A protein surface that mixes acidic side chains with exposed aliphatic ones poses two chemical problems at once: a binder must cover the hydrophobic groups, yet offer partners to any carboxylates it shields from water. The target here, an exosome protein from unclassified Nitrosopumilus, presents such a site, built mostly from helices. The binder is an antibody Fv. All structures and binding outcomes below are computed predictions, not assay measurements.

Target sequence: MNVVLEIGTKNYLDDLLCIKKHLSHMETLVGCHASYTLSEPSSKFGWTFFKLEFKSNLQISISEKFSDTLLKYQLNDESQTFAKFMGDYFLSRGCNVKINPVN

Starting design: VH: QVQLVQSGAEVKKPGASVKLSCKASGFTFTSYFISWVRQAPGQGLEWMGEIYPKVGFINYAQKFQGRVTITADTSTSTAYMELSSLRSEDTAVYYCARRLRLIIGKKITIYGRYFDSWGQGTLVTVSS VL: DIQMTQSPSSLSASVGDKVTITCHASQGISKMLAWYQQKPGKAPKPLIYAASNLQSGVPSRFSGGGSGADYTLTISSLQPEDFATYYCQQTLSYPFTFGQGTKVEIK

Folding the sequences together gives this model.
């Protein structure tokens, strides 16, 4: 089952470029290729939303590589844990986005 | 009846390469990591690296980076480890072992990261 | 890398003795610790996972405990088949390092 995150941004063009850049770096780090998709955006109330879908190979590889960080979150749900990790990752790289798992 | 059956002993000269095999049966090969661990005579255990065959994720211990190559053939349920530029200190028994991938949650699968099944070991002797 | 240090490196004991082996990690490992038993000429056999959980088929005289950086393996009443070398291993982060081993010998 692929993990899907909803991304909210007030600066779509800058944040899209930031996300693409750092997803490319992440794929290189964990040895994945073309393992995510980004949806078309939609805008509402000054926010732009789009979805980021991870193929299982990318989600598993990230989770194994950064297991020490993921385990420190001590969340009961794999999707919430992964979403929190990816949100913290993007924020640390200067991507000022809001991230939520899609249930 | 989980089994990991390894290839036979090898004798090599310094500078050569060796490629060892580890054939899995009794479980879904693609759903587990296969790790490689070595043990020099009279010494302890040393983790070398592992592969997750479903997706091809690989991690190597830094010490072996550049000399070790771990691969898997899902059609034969077989993992391979190749160690190049052999030295006398590479003389060891080489084990393959399986482990479950990390699954985040409150179940014991977070805590179940360990090598629950091991192959019989393959002696590699590197002699001048 | 997380370094794993076992104590003692070897011990002599008699059948029926209580044996305790300790394992110290160079940092906290959040109970991501396994114990293995190895007899000469054989592959390691899992005993304990996640610091305290007994592997299926392992006798109840084996137990594990600890937290943070410090862990123990206890054999409550040593049996003839328990003379072996014991290893701890952390599995929190790569590389998954082992302790140097503890050899348990007949006194």
């Amino acid at each position: 089952m692929n993990v899907v995150l909803e991304i909210g941004t007030k600066n779509y063009l800058d944040d899209l470029l930031c996300i693409k850049k750092h997803l490319s770096h992440m794929e290189t780090l964990v040895g994945c290729h073309a393992s995510y998709t980004l949806s078309e955006p939609s805008s509402k109330f000054g926010w732009t939303f789009f979805k980021l879908e991870f193929k299982s190979n990318l989600q598993i590889s990230i989770s194994e590589k950064f297991s020490d960080t993921l385990l420190k979150y001590q969340l009961n749900d794999e999707s919430q844990t992964f979403a929190k990790f990816m949100g913290d990752y993007f924020l640390s790289r200067g991507c000022n986005v809001k991230i939520n798992p899609v249930n | 009846q989980v089994q990991l059956v390894q290839s036979g002993a090898e004798v090599k000269k310094p500078g050569a390469s060796v490629k060892l095999s580890c054939k899995a049966s009794g479980f879904t090969f693609t759903s587990y990591f296969i790790s490689w661990v070595r043990q020099a005579p009279g010494q302890g255990l040393e983790w070398m690296g592992e592969i997750y065959p479903k997706v091809g994720f690989i991690n190597y211990a830094q010490k072996f980076q550049g000399r070790v190559t771990i691969t898997a053939d899902t059609s034969t349920s077989t993992a391979y480890m190749e160690l190049s530029s052999l030295r006398s200190e590479d003389t060891a028994v080489y084990y393959c072992a399986r482990r479950l991938r990390l699954i985040i949650g409150k179940k014991i699968t977070i805590y179940g990261r360990y090598f629950d099944s091991w192959g019989q070991g393959t002696l590699v002797t590197v002699s001048s | 890398d997380i370094q794993m240090t076992q104590s003692p490196s070897s011990l002599s004991a008699s059948v029926g003795d209580k044996v305790t082996i300790t394992c110290h990690a160079s940092q906290g490992i959040s109970k991501m610790l396994a114990w293995y038993q190895q007899k000469p000429g054989k592959a390691p056999k899992p005993l304990i996972y996640a610091a305290s959980n007994l592997q299926s088929g392992v006798p109840s005289r084996f137990s594990g405990g600890g937290s943070g950086a410090d862990y123990t393996l206890t054999i409550s009443s040593l049996q003839p088949e328990d003379f072996a070398t014991y290893y701890c291993q952390q599995t929190l982060s790569y590389p998954f390092t082992f302790g140097q081993g503890t050899k348990v010998e007949i006194k």

Numbering is sequential along each chain rather than by an antibody scheme. Binder residues are marked VH or VL, and unmarked residues belong to the target. Each trial is compared with the working design, the best so far.

## Trial 1

VH F33->P, VH I104->Y and VL Y94->V replace residues that respectively rest against target E64, lie on E78 and T81, and graze E64. The combination is expected to hurt and is dropped. No reliable pose emerges, so the contacts cannot single out a cause.

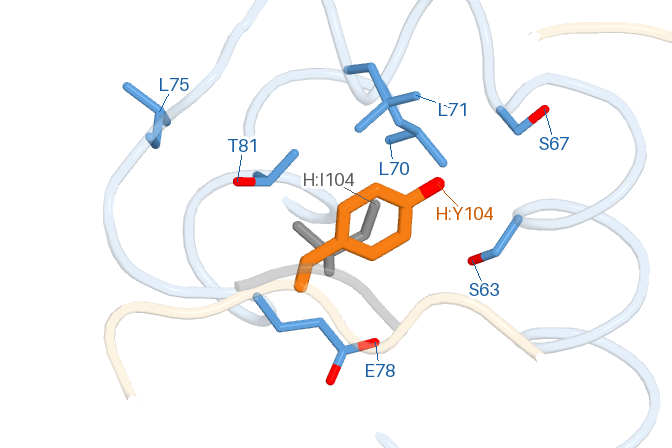
VH I104->Y, old side chain gray and new orange, with target residues including L70, E78 and T81 in blue. Here and below, any dashes link polar atoms that lie close in one sampled model; the discussion ignores those that don't recur across predictions.

## Trial 2

VH R101->L and VH L102->N alter CDR-H3, where the arginine touches I60 and pairs with E78, and the leucine touches S67 while its backbone hydrogen-bonds to E64. This pair is expected to hurt and is discarded. The binder's placement becomes uncertain, possibly through the loss of charge and hydrophobic surface.

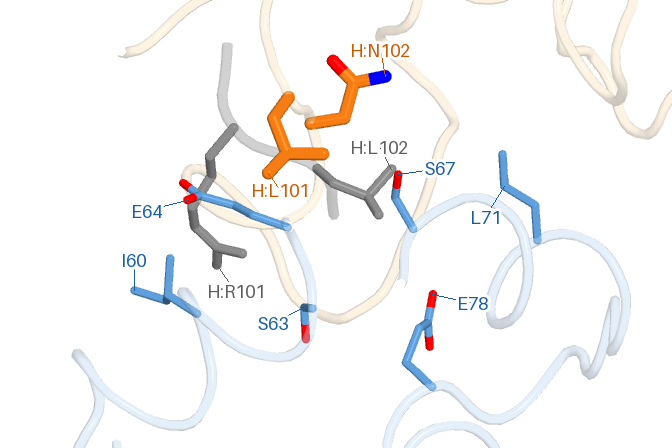
VH R101->L and VH L102->N near target I60, E64, S67 and E78.

## Trial 3

VH F57->V removes a CDR-H2 ring lying across S61 and E64, and VH L102->G removes the side chain beside S67. Together they are expected to hurt, and neither is kept. No dependable pose results; reduced packing or a more flexible loop could be responsible.

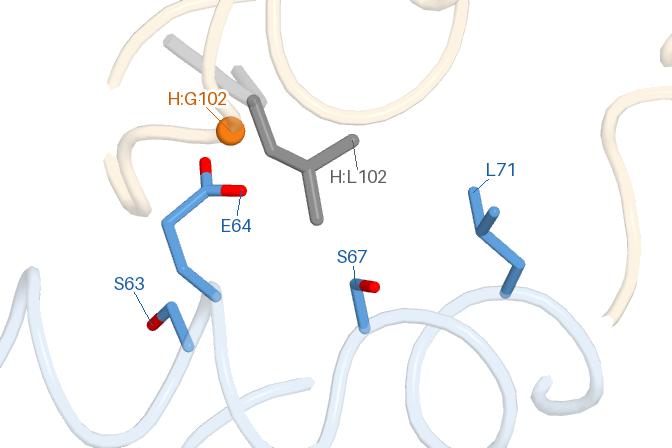
VH L102->G with target S63, E64, S67 and L71.

## Trial 4

VH F33->L changes the CDR-H1 ring against E64, while VH R113->D replaces a CDR-H3 arginine that pairs with E64 and hydrogen-bonds to S67. The variant is expected to hurt binding and is set aside. Its pose is unresolved, but a carboxylate facing E64 would plausibly be repelled.

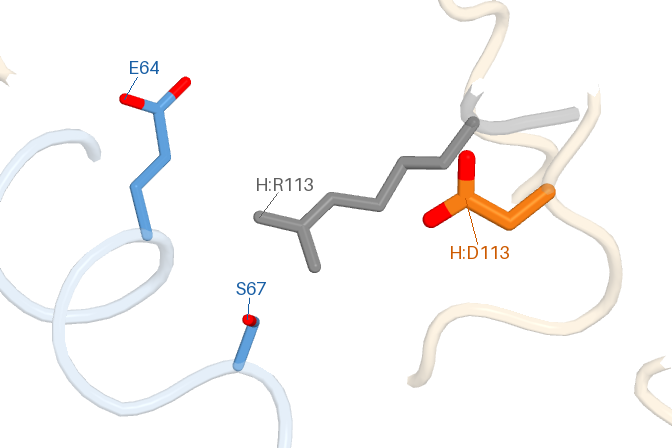
VH R113->D beside target E64 and S67.

## Trial 5

VH R101->W alone replaces the arginine contacting I60 and E78. It is expected to hurt, so arginine stays. The complex has no trustworthy geometry, suggesting that aromatic bulk cannot substitute for positive charge here.

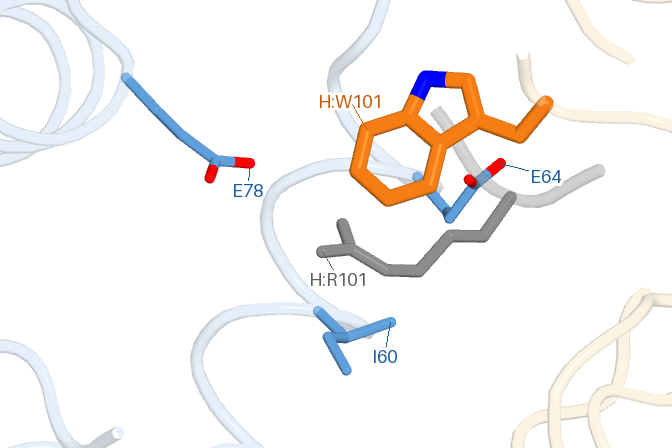
VH R101->W laid onto the earlier design's pose, with target I60, E64 and E78.

## Trial 6

VH F33->K, VH L102->N and VH R113->I all replace neighbors of E64, the latter two also touching S67. The set is expected to hurt and is rejected. No clear binding mode remains; the added lysine apparently cannot make up for what is removed.

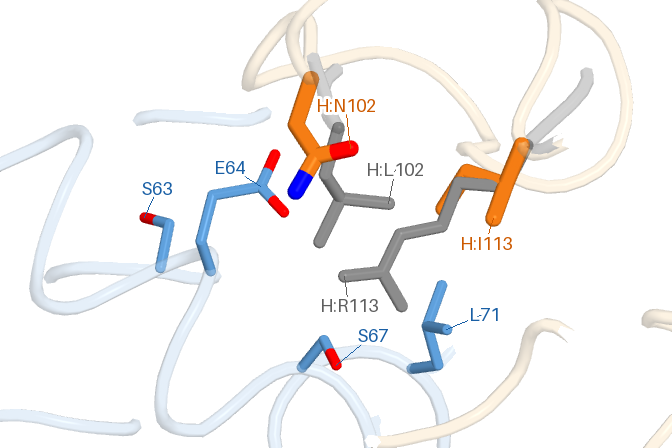
VH L102->N and VH R113->I laid onto the earlier design's pose, near target E64 and S67.

## Trial 7

VL Y94->Q replaces a CDR-L3 tyrosine that only brushes E64. It is expected to make little difference and is not adopted. Glutamine gains a hydrogen bond to E64, perhaps just repaying the cost of displacing water.

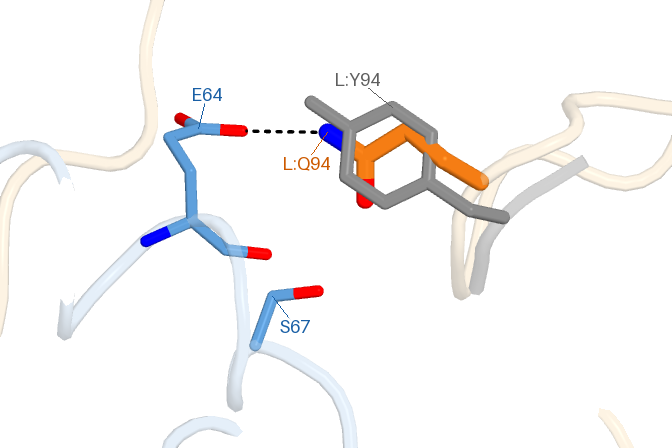
VL Y94->Q beside target E64 and S67.

## Trial 8

VH F57->T, VH R99->H and VH G105->L change the ring over S61 and E64, an arginine paired with E64, and a glycine skimming L75 and N76. These mutations are expected to hurt and are dropped. The pose is uncertain, leaving lost packing, lost charge and loop strain all possible.

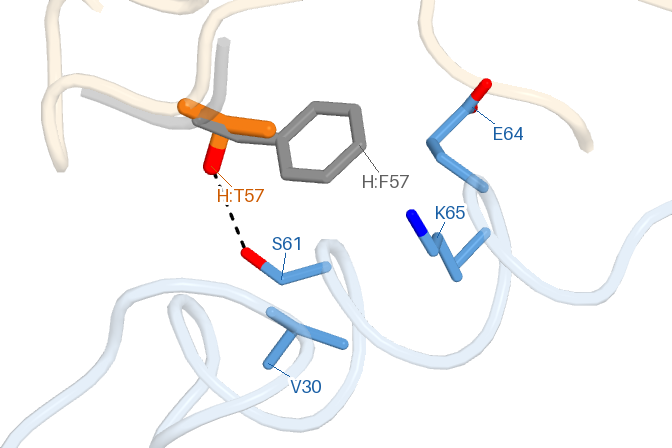
VH F57->T with target V30, S61, E64 and K65.

## Trial 9

VH L102->S replaces the leucine at E64 and S67, and VL Y94->H the tyrosine at the edge of E64. The pair is expected to hurt, leaving the working design unchanged. There is no reliable pose to inspect. Every small or polar replacement of VH L102 has fared poorly, though always alongside other mutations.

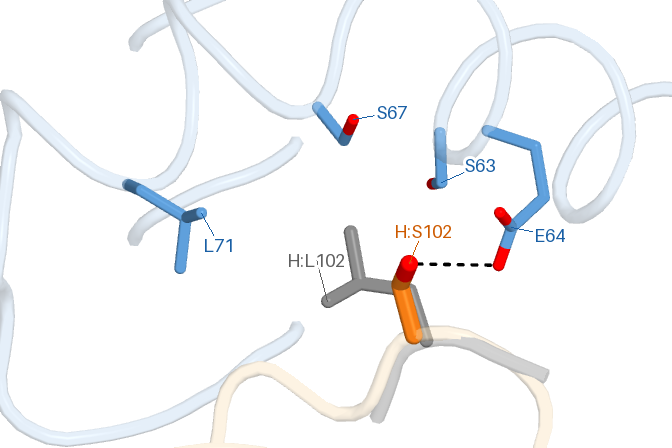
VH L102->S near target E64, S67 and L71.

## Trial 10

VH F33->W and VH L102->Y enlarge the residues resting on E64 and S67, respectively. The expected effect is neutral, and neither is retained. In a shifted pose, tryptophan hydrogen-bonds to E64, and tyrosine keeps the backbone bond to E64 while also reaching S63, L70 and L71. VH R113 gains a salt bridge to D68, but VH R99 loses its bridge to E64 and VH F57 leaves S61. Gains and losses may cancel.

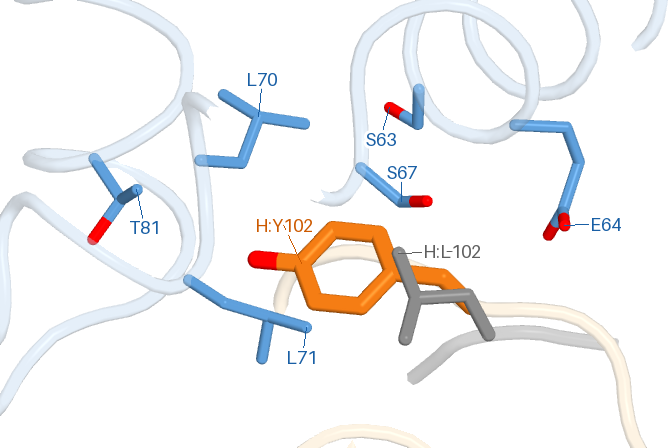
VH L102->Y with target S63, E64, S67, L70 and L71.

## Trial 11

VH T109->Y changes a CDR-H3 residue with no persistent target contact. It is expected to help greatly and enters the working design. Tyrosine makes no lasting contact either, so direct interactions do not explain the gain. It might support a favorable loop shape.

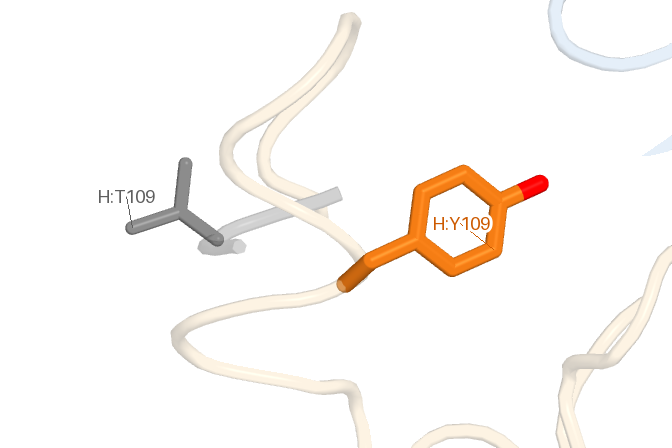
VH T109->Y, with the old binder laid onto the new pose and no target residue near enough to draw.

## Trial 12

VH I104->F replaces a residue now against L70, E78 and T81, and VL L92->E replaces one touching D68 and L71, with a backbone hydrogen bond to S67. Little change is expected, and the pair is not kept. Phenylalanine additionally reaches S63 and L71, and glutamate preserves the leucine's contacts. Broader coverage apparently brings no net benefit here.

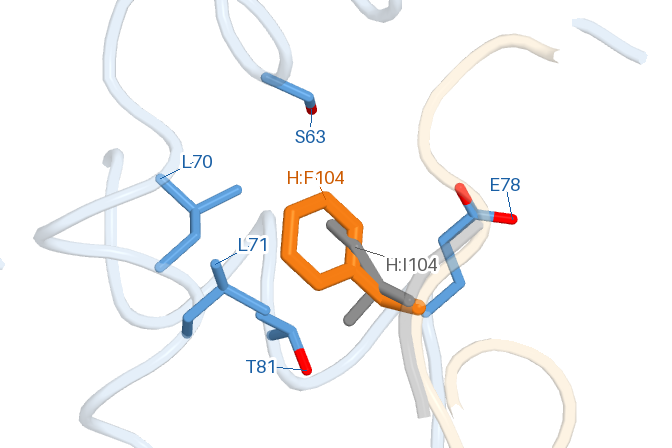
VH I104->F among target S63, L70, L71, E78 and T81.

## Trial 13

VL L92->E alone changes the leucine beside S67, D68 and L71. It is expected neither to help nor to hurt, so leucine remains. Glutamate keeps those contacts and adds a backbone-to-backbone hydrogen bond with D68. Reliance on main-chain bonding may explain the tolerance.

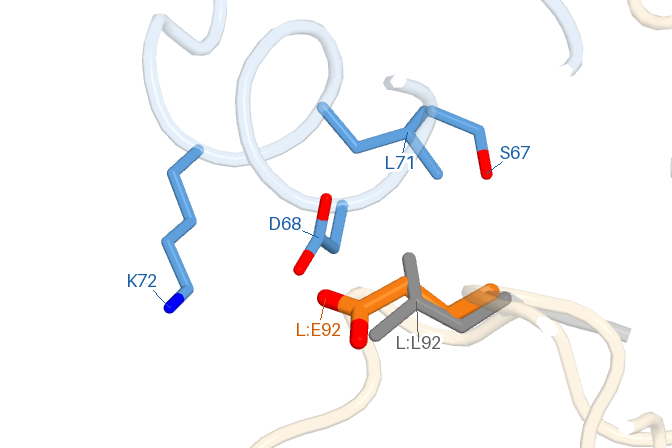
VL L92->E with target S67, D68, L71 and K72.

## Trial 14

VL Y94->H replaces the tyrosine lightly touching E64 and K65. This is expected to hurt badly and is discarded. Histidine finds no stable partner on the target, although losing such marginal contacts hardly explains so large a penalty.

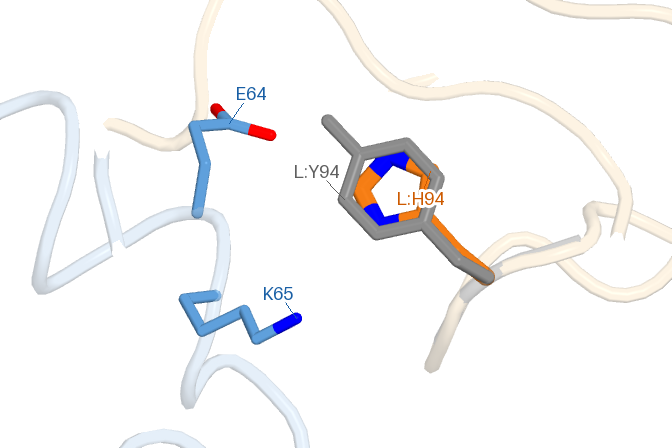
VL Y94->H near target E64 and K65.

## Trial 15

VH I103->R, VH I104->F and VL Y94->H replace, respectively, a residue without sustained contact, the isoleucine on L70, E78 and T81, and the tyrosine grazing E64 and K65. The combination is expected to help, and all three are carried forward.

The new arginine has no steady partner and phenylalanine keeps the isoleucine's contacts, but histidine now lies against D68 and hydrogen-bonds to it. VH R113 moves its salt bridge from E64 to D68, VH R101 takes over E64 from VH R99, and VH E50 no longer sits near the like-charged E64. Better charge pairing may explain the gain, though no single mutation can be credited. The histidine's effect evidently depends on its companions.

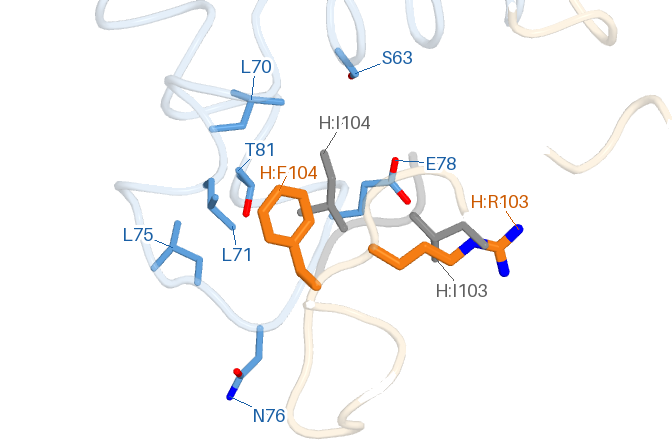
VH I103->R and VH I104->F near target L70, L71, E78 and T81.

## Trial 16

VH R101->N replaces the arginine now bridging E64 and E78, and VL S93->K a serine against D68. The pair is expected to hurt severely and is rejected. No credible pose survives. Loss of the arginine is a likely cause, consistent with trial 5, although lysine may contribute.

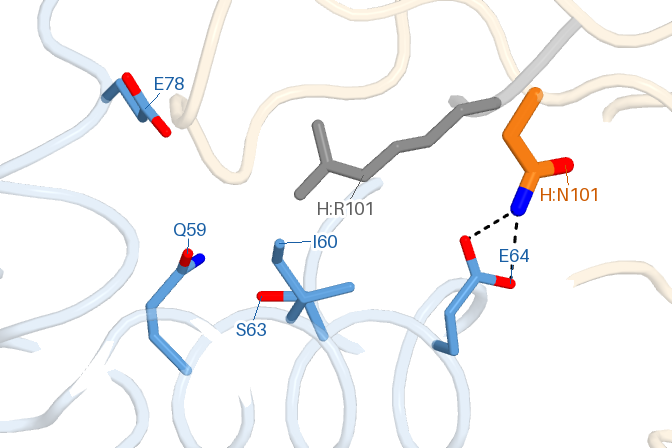
VH R101->N with target I60, E64 and E78.

## Trial 17

VH K107->P changes a CDR-H3 residue lacking regular target contact, and VL L92->E the leucine against L71. Together they are expected to help, and both join the working design. Proline makes no steady contact, glutamate merely skims D68, L71 and K72, and VH L102 leaves S67, none of which explains the gain. Proline may stiffen the loop, but its effect is not isolated, since the glutamate's earlier neutral result comes from another background.

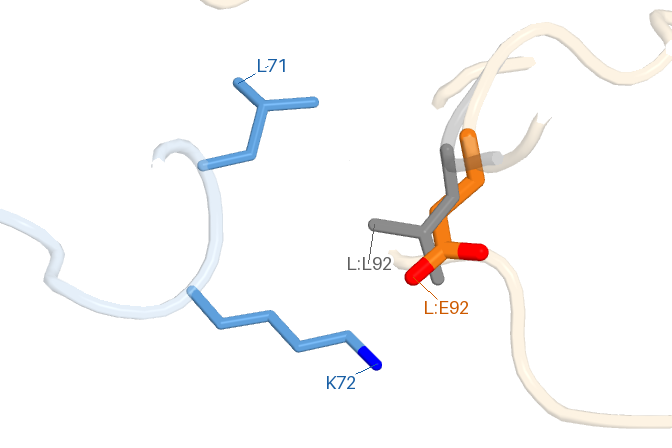
VL L92->E beside target L71 and K72.

## Trial 18

VH F57->Y alters the ring on S61, E64 and K65; VH F104->I reverts the ring on L70 and L71; and VL E92->L reverts the glutamate skimming D68, L71 and K72. The set is expected to hurt and is not kept. Tyrosine retains the same partners, while isoleucine and leucine make only glancing contacts. Looser coverage of L70 and L71 is one possible cause.

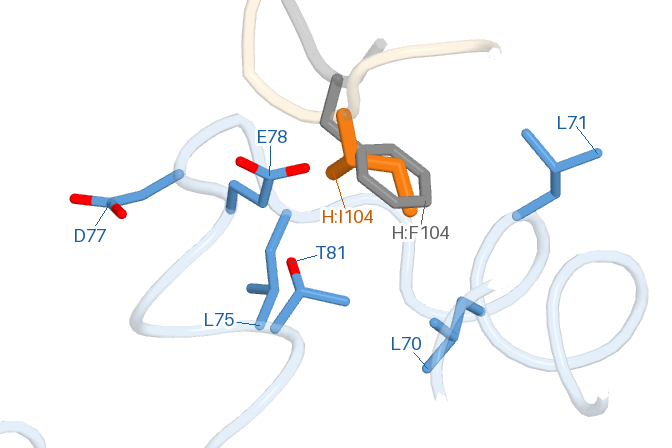
VH F104->I near target L70, L71, E78 and T81.

## The final design

The best design comes from trial 17 and carries VH I103->R, VH I104->F, VH K107->P, VH T109->Y, VL L92->E and VL Y94->H. It is predicted to bind far better than the start, with moderate confidence in the modelled interface.

Final design: VH: QVQLVQSGAEVKKPGASVKLSCKASGFTFTSYFISWVRQAPGQGLEWMGEIYPKVGFINYAQKFQGRVTITADTSTSTAYMELSSLRSEDTAVYYCARRLRLRFGKPIYIYGRYFDSWGQGTLVTVSS VL: DIQMTQSPSSLSASVGDKVTITCHASQGISKMLAWYQQKPGKAPKPLIYAASNLQSGVPSRFSGGGSGADYTLTISSLQPEDFATYYCQQTESHPFTFGQGTKVEIK

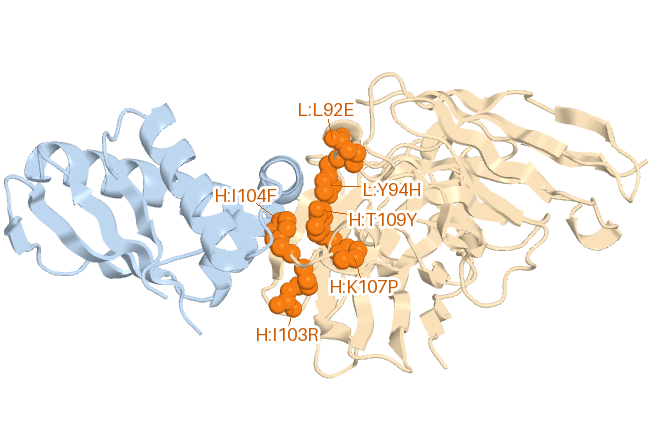
The whole final complex, with the target pale blue, the binder pale orange and side chains that differ from the start as orange spheres.

The predictions favor arginines facing the target's acids: VH R101 at E64, VH R103 at E78, and VH R113 at D68, where VL H94 adds hydrogen bonds. They favor hydrophobic cover around these pairs, with VH F33, VH Y52, VH V55 and VH F57 along the stretch from N57 to K65, VH F104 on L70 and L71, and VH L102 and VL M32 on L71. Tyrosine at VH 109 is strongly favored despite lacking steady contact.

They disfavor replacing VH R101 and introducing VL H94 without its accompanying CDR-H3 mutations. Less certainly, because the evidence comes from combinations, they also argue against removing the positive charge of VH R113 or placing small side chains at VH 57 and VH 102.